Phe79 is the residue to notice first on this target: a large aromatic side chain in a loop, with the charged Asp81 and Arg83 close by in sequence. Around it the site mixes several kinds of chemistry. Strands supply greasy patches (Leu51, Met60, Ala62), aromatic rings (Tyr66, Phe85, Tyr99, Tyr106) and basic residues (Lys61, Arg64, Lys129). Another base, Arg128, lies in a loop, and the acid Asp104 sits on a strand. A binder here has to satisfy grease and charge side by side.

The target is a DUF6314 domain-containing protein from Paracoccaceae, and the binder is a nanobody of 114 residues. Every structure and every binding effect described here is computed; none has been measured at the bench. Residues are numbered sequentially along each chain shown, not by an antibody scheme.

Target sequence: MSGLGSLTALEGRWKMAREIVHDDGRRDVFQGESVFQRSGRRLVQDEAGVLTPARGGTPMKATRRYVWSVDGTRVDVAFGDMRPFHSVPLGVKAYETTYLCPPDRYQVSYDFKDFPEWSAVWQVEGPRKSYRMETRYSRISG

Starting binder sequence: QVQLVESGGGLVQAGGSLRLSCAASGSFKSSDSMGWYRQAPGKQRELVAAIRAELLRLYADSVKGRFTLSRDNAKNTVYLQMNSLKPEDTAVYYCNVELDDEYWGQGTQVTVSS

The predicted pose of the binder on its target:
Amino acid sequence: MSGLGSLTALEGRWKMAREIVHDDGRRDVFQGESVFQRSGRRLVQDEAGVLTPARGGTPMKATRRYVWSVDGTRVDVAFGDMRPFHSVPLGVKAYETTYLCPPDRYQVSYDFKDFPEWSAVWQVEGPRKSYRMETRYSRISG
Amino acid sequence: QVQLVESGGGLVQAGGSLRLSCAASGSFKSSDSMGWYRQAPGKQRELVAAIRAELLRLYADSVKGRFTLSRDNAKNTVYLQMNSLKPEDTAVYYCNVELDDEYWGQGTQVTVSS
């Protein structure tokens, strides 16, 4: 079976490389890690690293939390405050879904074709933001 | 329209702690961005810490590990816990909110003596 076969396949440490391309062509980069830790029947994903803004901006420490949980043959992803974000079916090579947080719209895409190498893309559109964010994940341990 | 009220500033000795609060008045969505900037005399205003709409937390490198940002969406309040304060943290700290426009508080002075 290819793709993400089970939620537990995400457990552990992952190197993250991220690029954010804005409408005006500015490109921010992020380098860091995600740690997926079990908490009951959930995995808590804590990402942390350094965001380097385009055009000589000052690098900053950046962190974010998500919570992943199994619901049958799907995995639900929530923000750190447990607000629902989106869901991803298990066992697929790629998946795309939409999250609405008015006035903003997020198109979220996953590529699990070469798991444990995987990636996520956000295409975000709103009155005050417009960007594409791609994050690539590779397992650190093992 | 939106008014921001900062509190919690003051004088503290190096190594001490302070907790800044910023309460927003009026309607404020939980997805809006909030943060703290600071400006020392003769310096440009710099971002200290922020929570963006996607719950992305940003910290200036100079404060990482010492400052913690938190947000109470029910109260439209953001907090900055400042530990292990150093004299170089001395500045006026401004609360900032981004929604349909950019709003700033009046500032609260933080002074760290050695």

In the starting model, the binder's CDR2 does most of the work. Its Glu54 forms a salt bridge with target Lys129, hydrogen-bonds to Tyr106 and Tyr131, and packs against Tyr106 and Trp122. Leu55 lies against Asp81, Leu56 against Arg64, and Leu58 against Met60 and Ala62. The backbones of Arg57 and Tyr59 pair with those of target Thr63 and Lys61. From the framework, Leu47 packs on Met60 and Lys64 on Lys61. In CDR3, Leu99 and Asp100 use their backbones to hydrogen-bond to Arg128. This design is the first running best.

The first candidate carries Glu54→Lys, which reverses the charge at the residue bridging to Lys129. By the score it is far inferior, and the running best stays. The model no longer places the binder with confidence, so there are no new contacts to read. A likely reason is repulsion: a lysine here would bring positive charge towards the target's own Lys129.

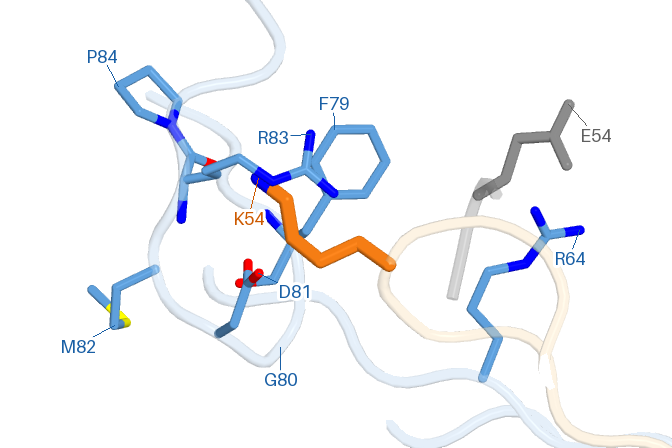
Close-up of Glu54→Lys laid onto the earlier design's pose, with the old side chain gray, the new one orange and target residues including Arg64, Phe79 and Arg83 blue. Throughout, dashed lines are the polar contacts of just the one model drawn; only those that persist from model to model count as bonds in the text.

The next candidate combines Leu55→Asp + Leu58→Ile, both in CDR2. Leu55 packs on Asp81, and Leu58 covers Met60 and Ala62. The pair is plainly inferior by the score, so the running best is unchanged. Asp55 now packs on Phe79 and hydrogen-bonds to the backbone of Gly80, but Ile58 keeps only Met60, and the neighbouring Glu54 loses its contacts with Tyr106. Those losses may outweigh the gains, though the pair cannot show which mutation is responsible.

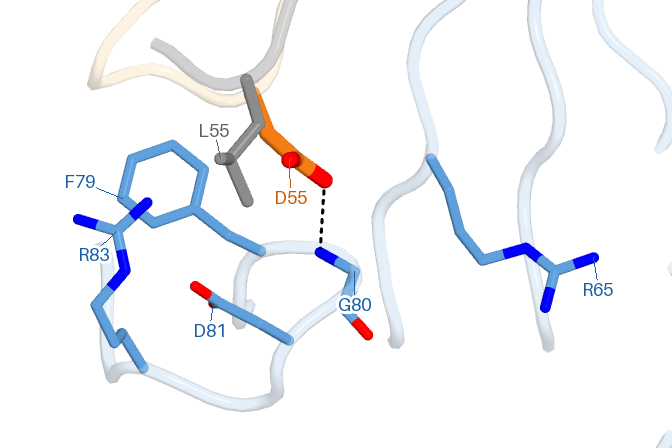
Close-up of Leu55→Asp, with target residues including Phe79, Gly80 and Asp81.

Now take Leu55→Gly + Leu56→Met, again made on the starting design. One mutation removes the side chain that lies against Asp81; the other swaps one greasy side chain for another where Leu56 packs on Arg64. The score puts this candidate plainly below the running best, which is kept. Gly55 only grazes Thr63 and Arg64, and Met56 shifts to Ala62. Leu58 gains Leu51, while Glu54 loses both its hydrogen bond to Tyr106 and its salt bridge with Lys129. The unreplaced loss of that charge pairing is a plausible cause, but the two mutations remain entangled.

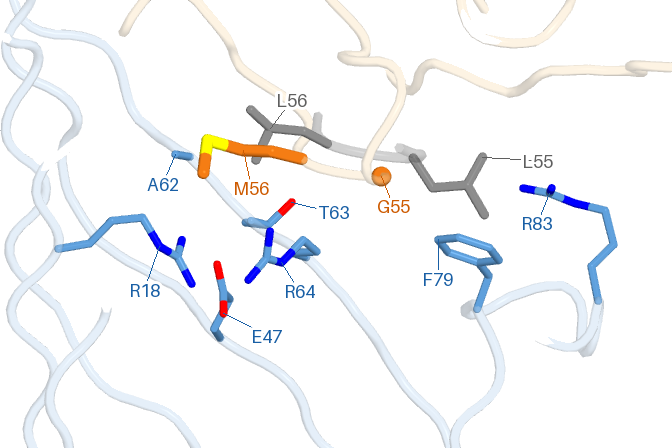
Close-up of Leu55→Gly and Leu56→Met, with target residues including Ala62, Thr63 and Arg64.

Leu55→Ile comes alone, so its effect is isolated. The old leucine packs on Asp81, and the replacement is equally greasy and has the same number of atoms. The result is far inferior by the score, and the running best stands. The predicted complex is too uncertain to supply new contacts. Neither size nor polarity accounts for so large a drop, so it is best left unexplained.

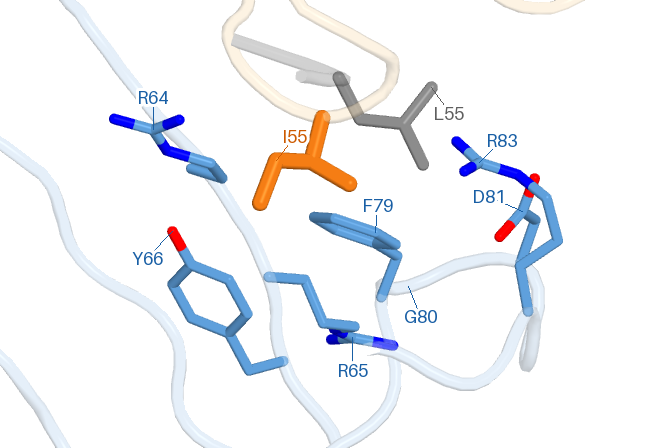
Close-up of Leu55→Ile laid onto the earlier design's pose, with target residues including Arg64, Phe79 and Asp81.

Glu54→Asp returns to the acid that bridges to Lys129 and touches Tyr106, Trp122 and Tyr131. The charge is kept and the side chain is shortened. By the score this candidate is level with the running best, which is not replaced. Asp54 forms a salt bridge with Arg64 instead and packs on Phe79. Nearby, the binder's Arg52 hydrogen-bonds to Tyr131 but comes close to the like-charged Arg64, and Leu58 adds Leu51. The retained negative charge probably matters here, since it finds another basic partner.

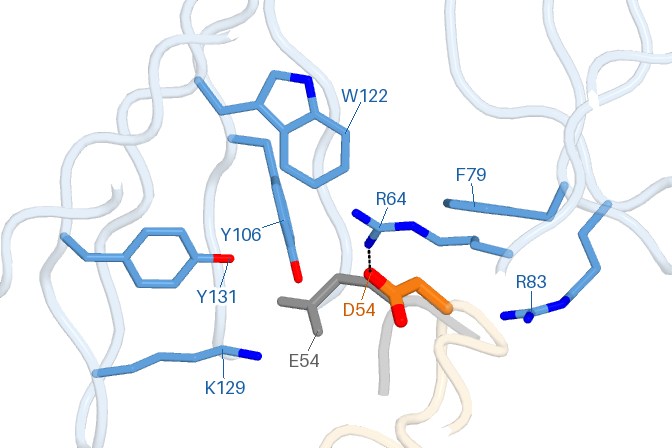
Close-up of Glu54→Asp, with target residues including Arg64, Phe79, Tyr106 and Lys129.

The next candidate is Ser30→Arg + Leu55→Asp. Ser30, in CDR1, has no steady contact with the target, while Leu55 packs on Asp81. This one is superior by the score and becomes the running best, with Arg30 and Asp55 carried forward. Arg30 makes only slight contact with Cys101. Asp55 packs on Phe79 but sits near Asp81, a like charge that should not help. The contacts therefore do not explain the gain. Asp55 also appears in the earlier inferior pair with Ile58, so its own contribution remains open.

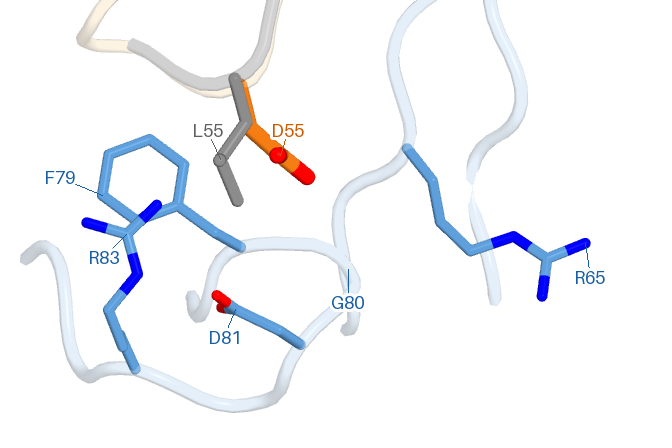
Close-up of Leu55→Asp, with target residues including Phe79, Gly80 and Asp81.

On this new background comes a triple: Ala53→Asn + Asp55→Glu + Leu56→Thr. Ala53 lightly touches Arg83 and Lys129, Asp55 packs on Phe79 near Asp81, and Leu56 packs on Arg64. The triple is far inferior by the score, and the running best holds. No trustworthy arrangement of the complex emerges. Thr56 is smaller and more polar than leucine, which may weaken the packing there, but no single mutation can be blamed.

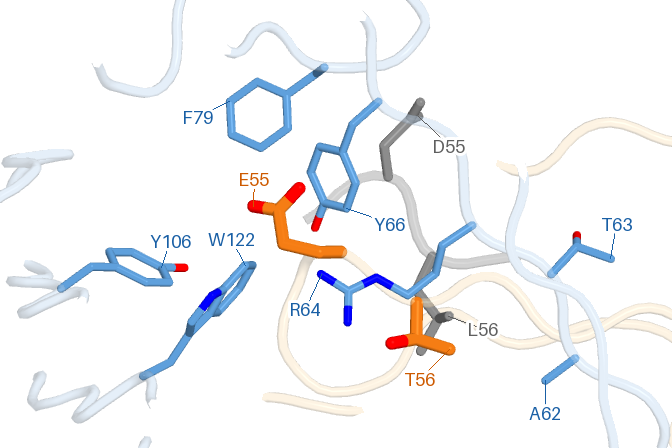
Close-up of Asp55→Glu and Leu56→Thr, with target residues including Thr63, Arg64 and Phe79.

Leu99→Ala moves to CDR3. The leucine's recorded contact is a hydrogen bond from its backbone to Arg128, so the mutation trims a side chain that has no listed partner. The candidate is superior by the score and becomes the running best, now with Ala99. The backbone hydrogen bond to Arg128 is still there. That explains why the trim is tolerated, but not why it is an improvement.

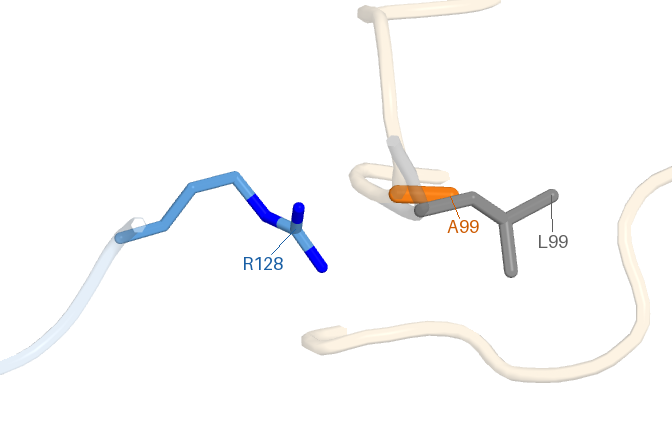
Close-up of Leu99→Ala, with target residue Arg128.

Two positions along, Asp101→Gly removes a charge from a CDR3 residue with no steady target contact. The outcome is plainly inferior by the score, so Asp101 stays. Gly101 has no steady contact either. The one listed change is that the binder's Asp32 no longer sits near the like-charged Asp104, which ought to be a relief. The contacts leave this result unexplained.

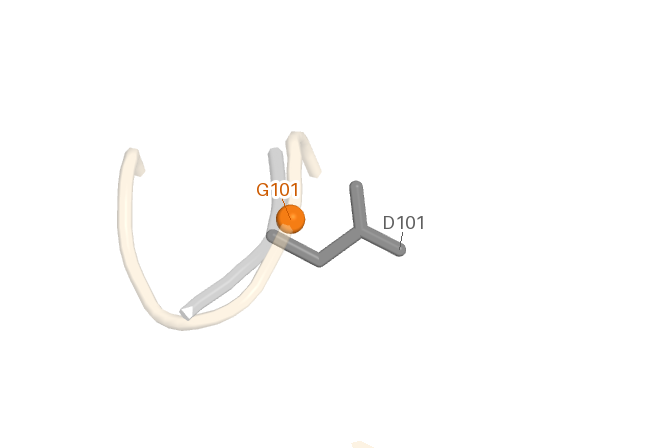
Close-up of Asp101→Gly, with no target residue close enough to be drawn.

Next come three CDR2 mutations together: Ala53→Pro + Glu54→Leu + Arg57→Ile. In the current model, Ala53 hydrogen-bonds through its backbone to Arg83. Glu54 bridges to Lys129, hydrogen-bonds to Tyr106 and, through its backbone, to Arg64, and packs on Tyr106 and Trp122. Arg57 pairs with Thr63, backbone to backbone. The triple is superior by the score and becomes the running best, with all three mutations carried forward.

Leu54 gives up the salt bridge but packs among Phe79, Phe85, Tyr99 and Tyr106, with a backbone hydrogen bond to Tyr66. Pro53 lightly touches Tyr106 and Lys129, and Ile57 keeps the pairing with Thr63. In CDR1, Arg30 now packs on Phe79 and forms a salt bridge with Asp81, while Lys29 hydrogen-bonds to the backbone of Pro102. Asp32 loses its salt bridge with Arg128, and Asp55 loses its packing on Phe79. A greasy side chain among aromatic rings is a sensible source of the gain, though the three mutations are not separated.

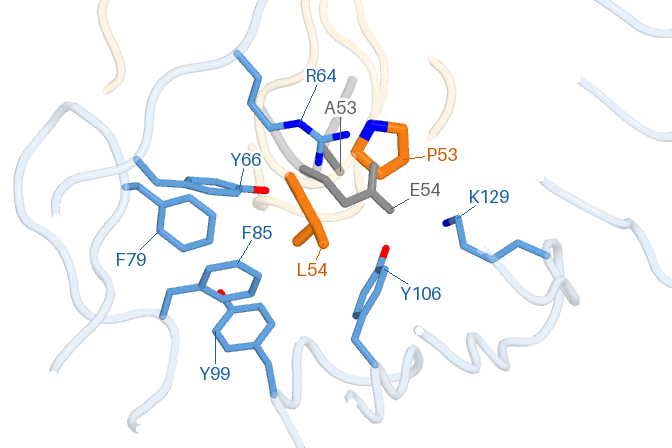
Close-up of Ala53→Pro and Glu54→Leu, with target residues including Phe79, Phe85, Tyr99 and Tyr106.

The following candidate is Leu56→Arg + Leu58→Tyr + Asp101→Ser. Leu56 packs on Arg64, Leu58 on Leu51, Met60 and Ala62, and Asp101 lightly touches Arg128. It is far inferior by the score, and the running best remains. The model loses its confident placement of the binder. Arg56 would bring positive charge towards Arg64, a likely problem, but the other two mutations cannot be cleared.

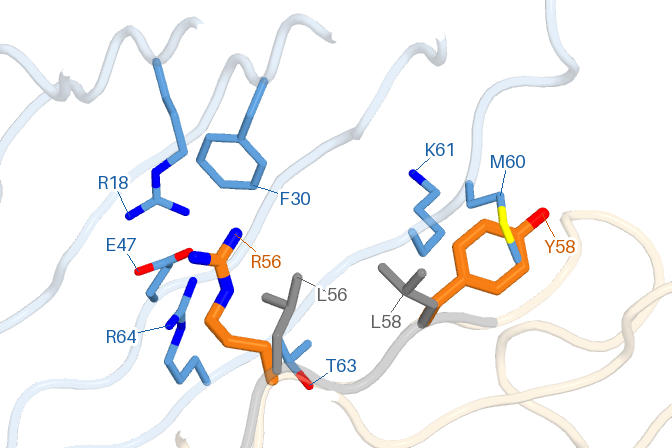
Close-up of Leu56→Arg and Leu58→Tyr laid onto the earlier design's pose, with target residues including Met60, Lys61 and Arg64.

Asp101→Gly returns on the new background, where Asp101 lightly touches Arg128. This time it is level with the running best by the score, and the aspartate is kept. Gly101 touches Arg128 just as lightly, while Lys64 loses its packing on Lys61. With so little contact before or after, a small effect is unsurprising. The same mutation is costlier in the earlier background, so its effect depends on context.

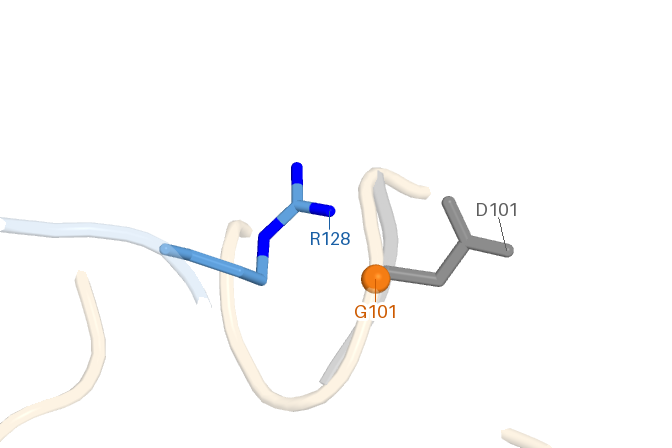
Close-up of Asp101→Gly, with target residue Arg128.

Leu56→Met, now on its own, tests the side chain that packs on Arg64. It too matches the running best by the score, and Leu56 is retained. Met56 packs on Ala62 instead. Both side chains are greasy and similar in size, which probably explains why the exchange costs little.

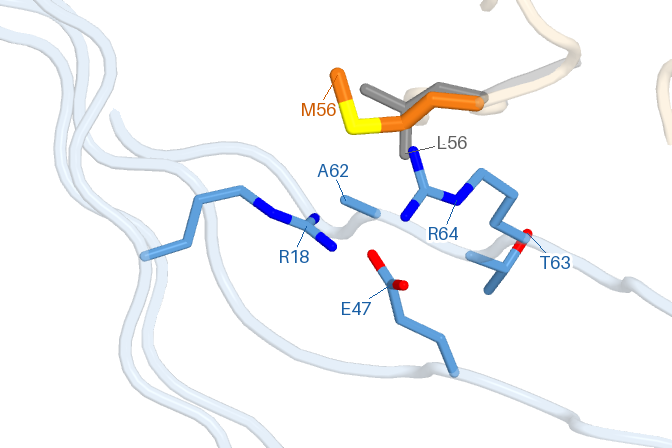
Close-up of Leu56→Met, with target residues including Ala62, Thr63 and Arg64.

Another triple follows: Asp55→Leu + Leu56→Ala + Leu58→Tyr. Asp55 lightly touches Thr63, Arg64 and Phe79; Leu56 packs on Arg64; Leu58 packs on Leu51, Met60 and Ala62. This candidate is far inferior by the score and the running best is unchanged, again without a dependable pose. Tyrosine is bulkier than leucine and may not fit the patch that Leu58 fills. Tyr58 also features in the earlier failed triple, but it is never tried alone.

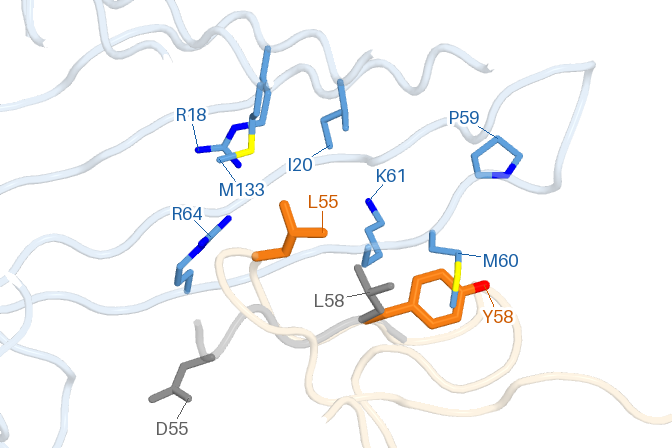
Close-up of Asp55→Leu and Leu58→Tyr laid onto the earlier design's pose, with target residues including Met60, Lys61 and Arg64.

Finally, Ile57→Pro + Asp101→Gly. Ile57 pairs with Thr63 through its backbone, and Asp101 lightly touches Arg128. The pair is far inferior by the score, and the running best stays in place. The complex is not confidently placed. Proline lacks the backbone N–H that other residues have, so it probably disrupts the pairing with Thr63. Asp101→Gly alone is level on this same background, which points to Pro57, or to the combination, as the source of the loss.

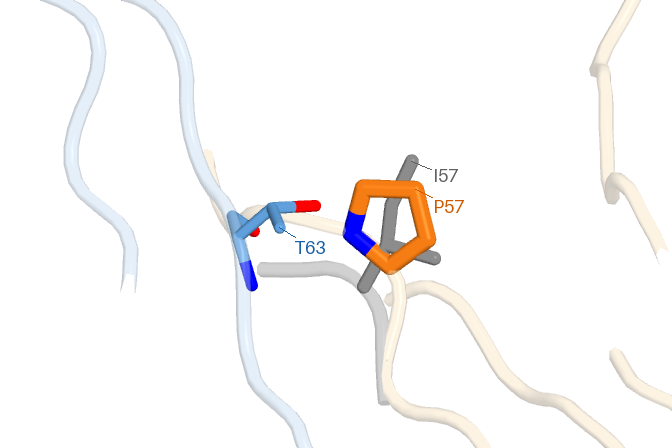
Close-up of Ile57→Pro laid onto the earlier design's pose, with target residue Thr63.

The overall best is therefore the design with Ser30→Arg, Ala53→Pro, Glu54→Leu, Leu55→Asp, Arg57→Ile and Leu99→Ala. By the score it is far superior to the starting binder, and its predicted interface is confident.

Final binder sequence: QVQLVESGGGLVQAGGSLRLSCAASGSFKRSDSMGWYRQAPGKQRELVAAIRPLDLILYADSVKGRFTLSRDNAKNTVYLQMNSLKPEDTAVYYCNVEADDEYWGQGTQVTVSS

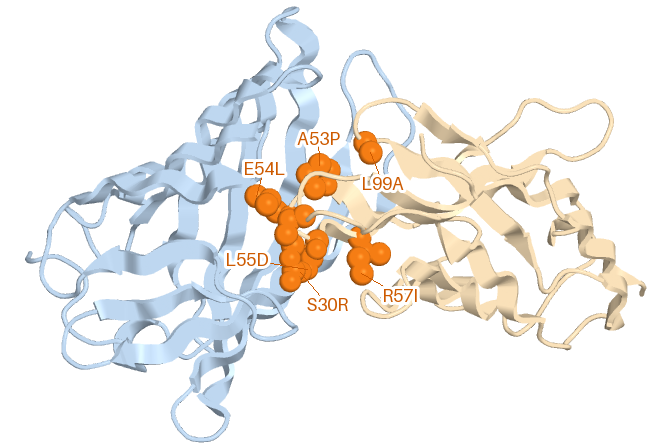
The whole final complex, with the target pale blue, the binder pale orange, and the side chains that differ from the start shown as orange spheres.

What does this target want from a binder? The predictions favor a CDR2 that is greasy at key points and keeps its backbone pairing. Position 54 suits leucine, which reaches the rings of Phe79, Phe85, Tyr99 and Tyr106; an acid also works in the starting background, but lysine does not. Position 56 wants a greasy side chain of leucine or methionine size, while the candidates with threonine, arginine or alanine there all fail in company with other mutations. Leucine is the safest choice at 58, against Leu51, Met60 and Ala62; isoleucine and tyrosine appear only in inferior combinations. Positions 57 and 59 matter for backbone pairing with Thr63 and Lys61, so proline at 57 is best avoided.

In CDR1, the predictions favor a base at 30, near Asp81 and Phe79. Lys29 and Ser31 add contacts around Pro102, Asp104 and Tyr106, though neither is varied. Position 55 is sensitive: aspartate is in the best design, isoleucine fails alone, and the reason is unclear. In CDR3, a small alanine at 99 is enough, because the hydrogen bond to Arg128 comes from the backbone, and position 101 is best left as aspartate, since glycine there never helps.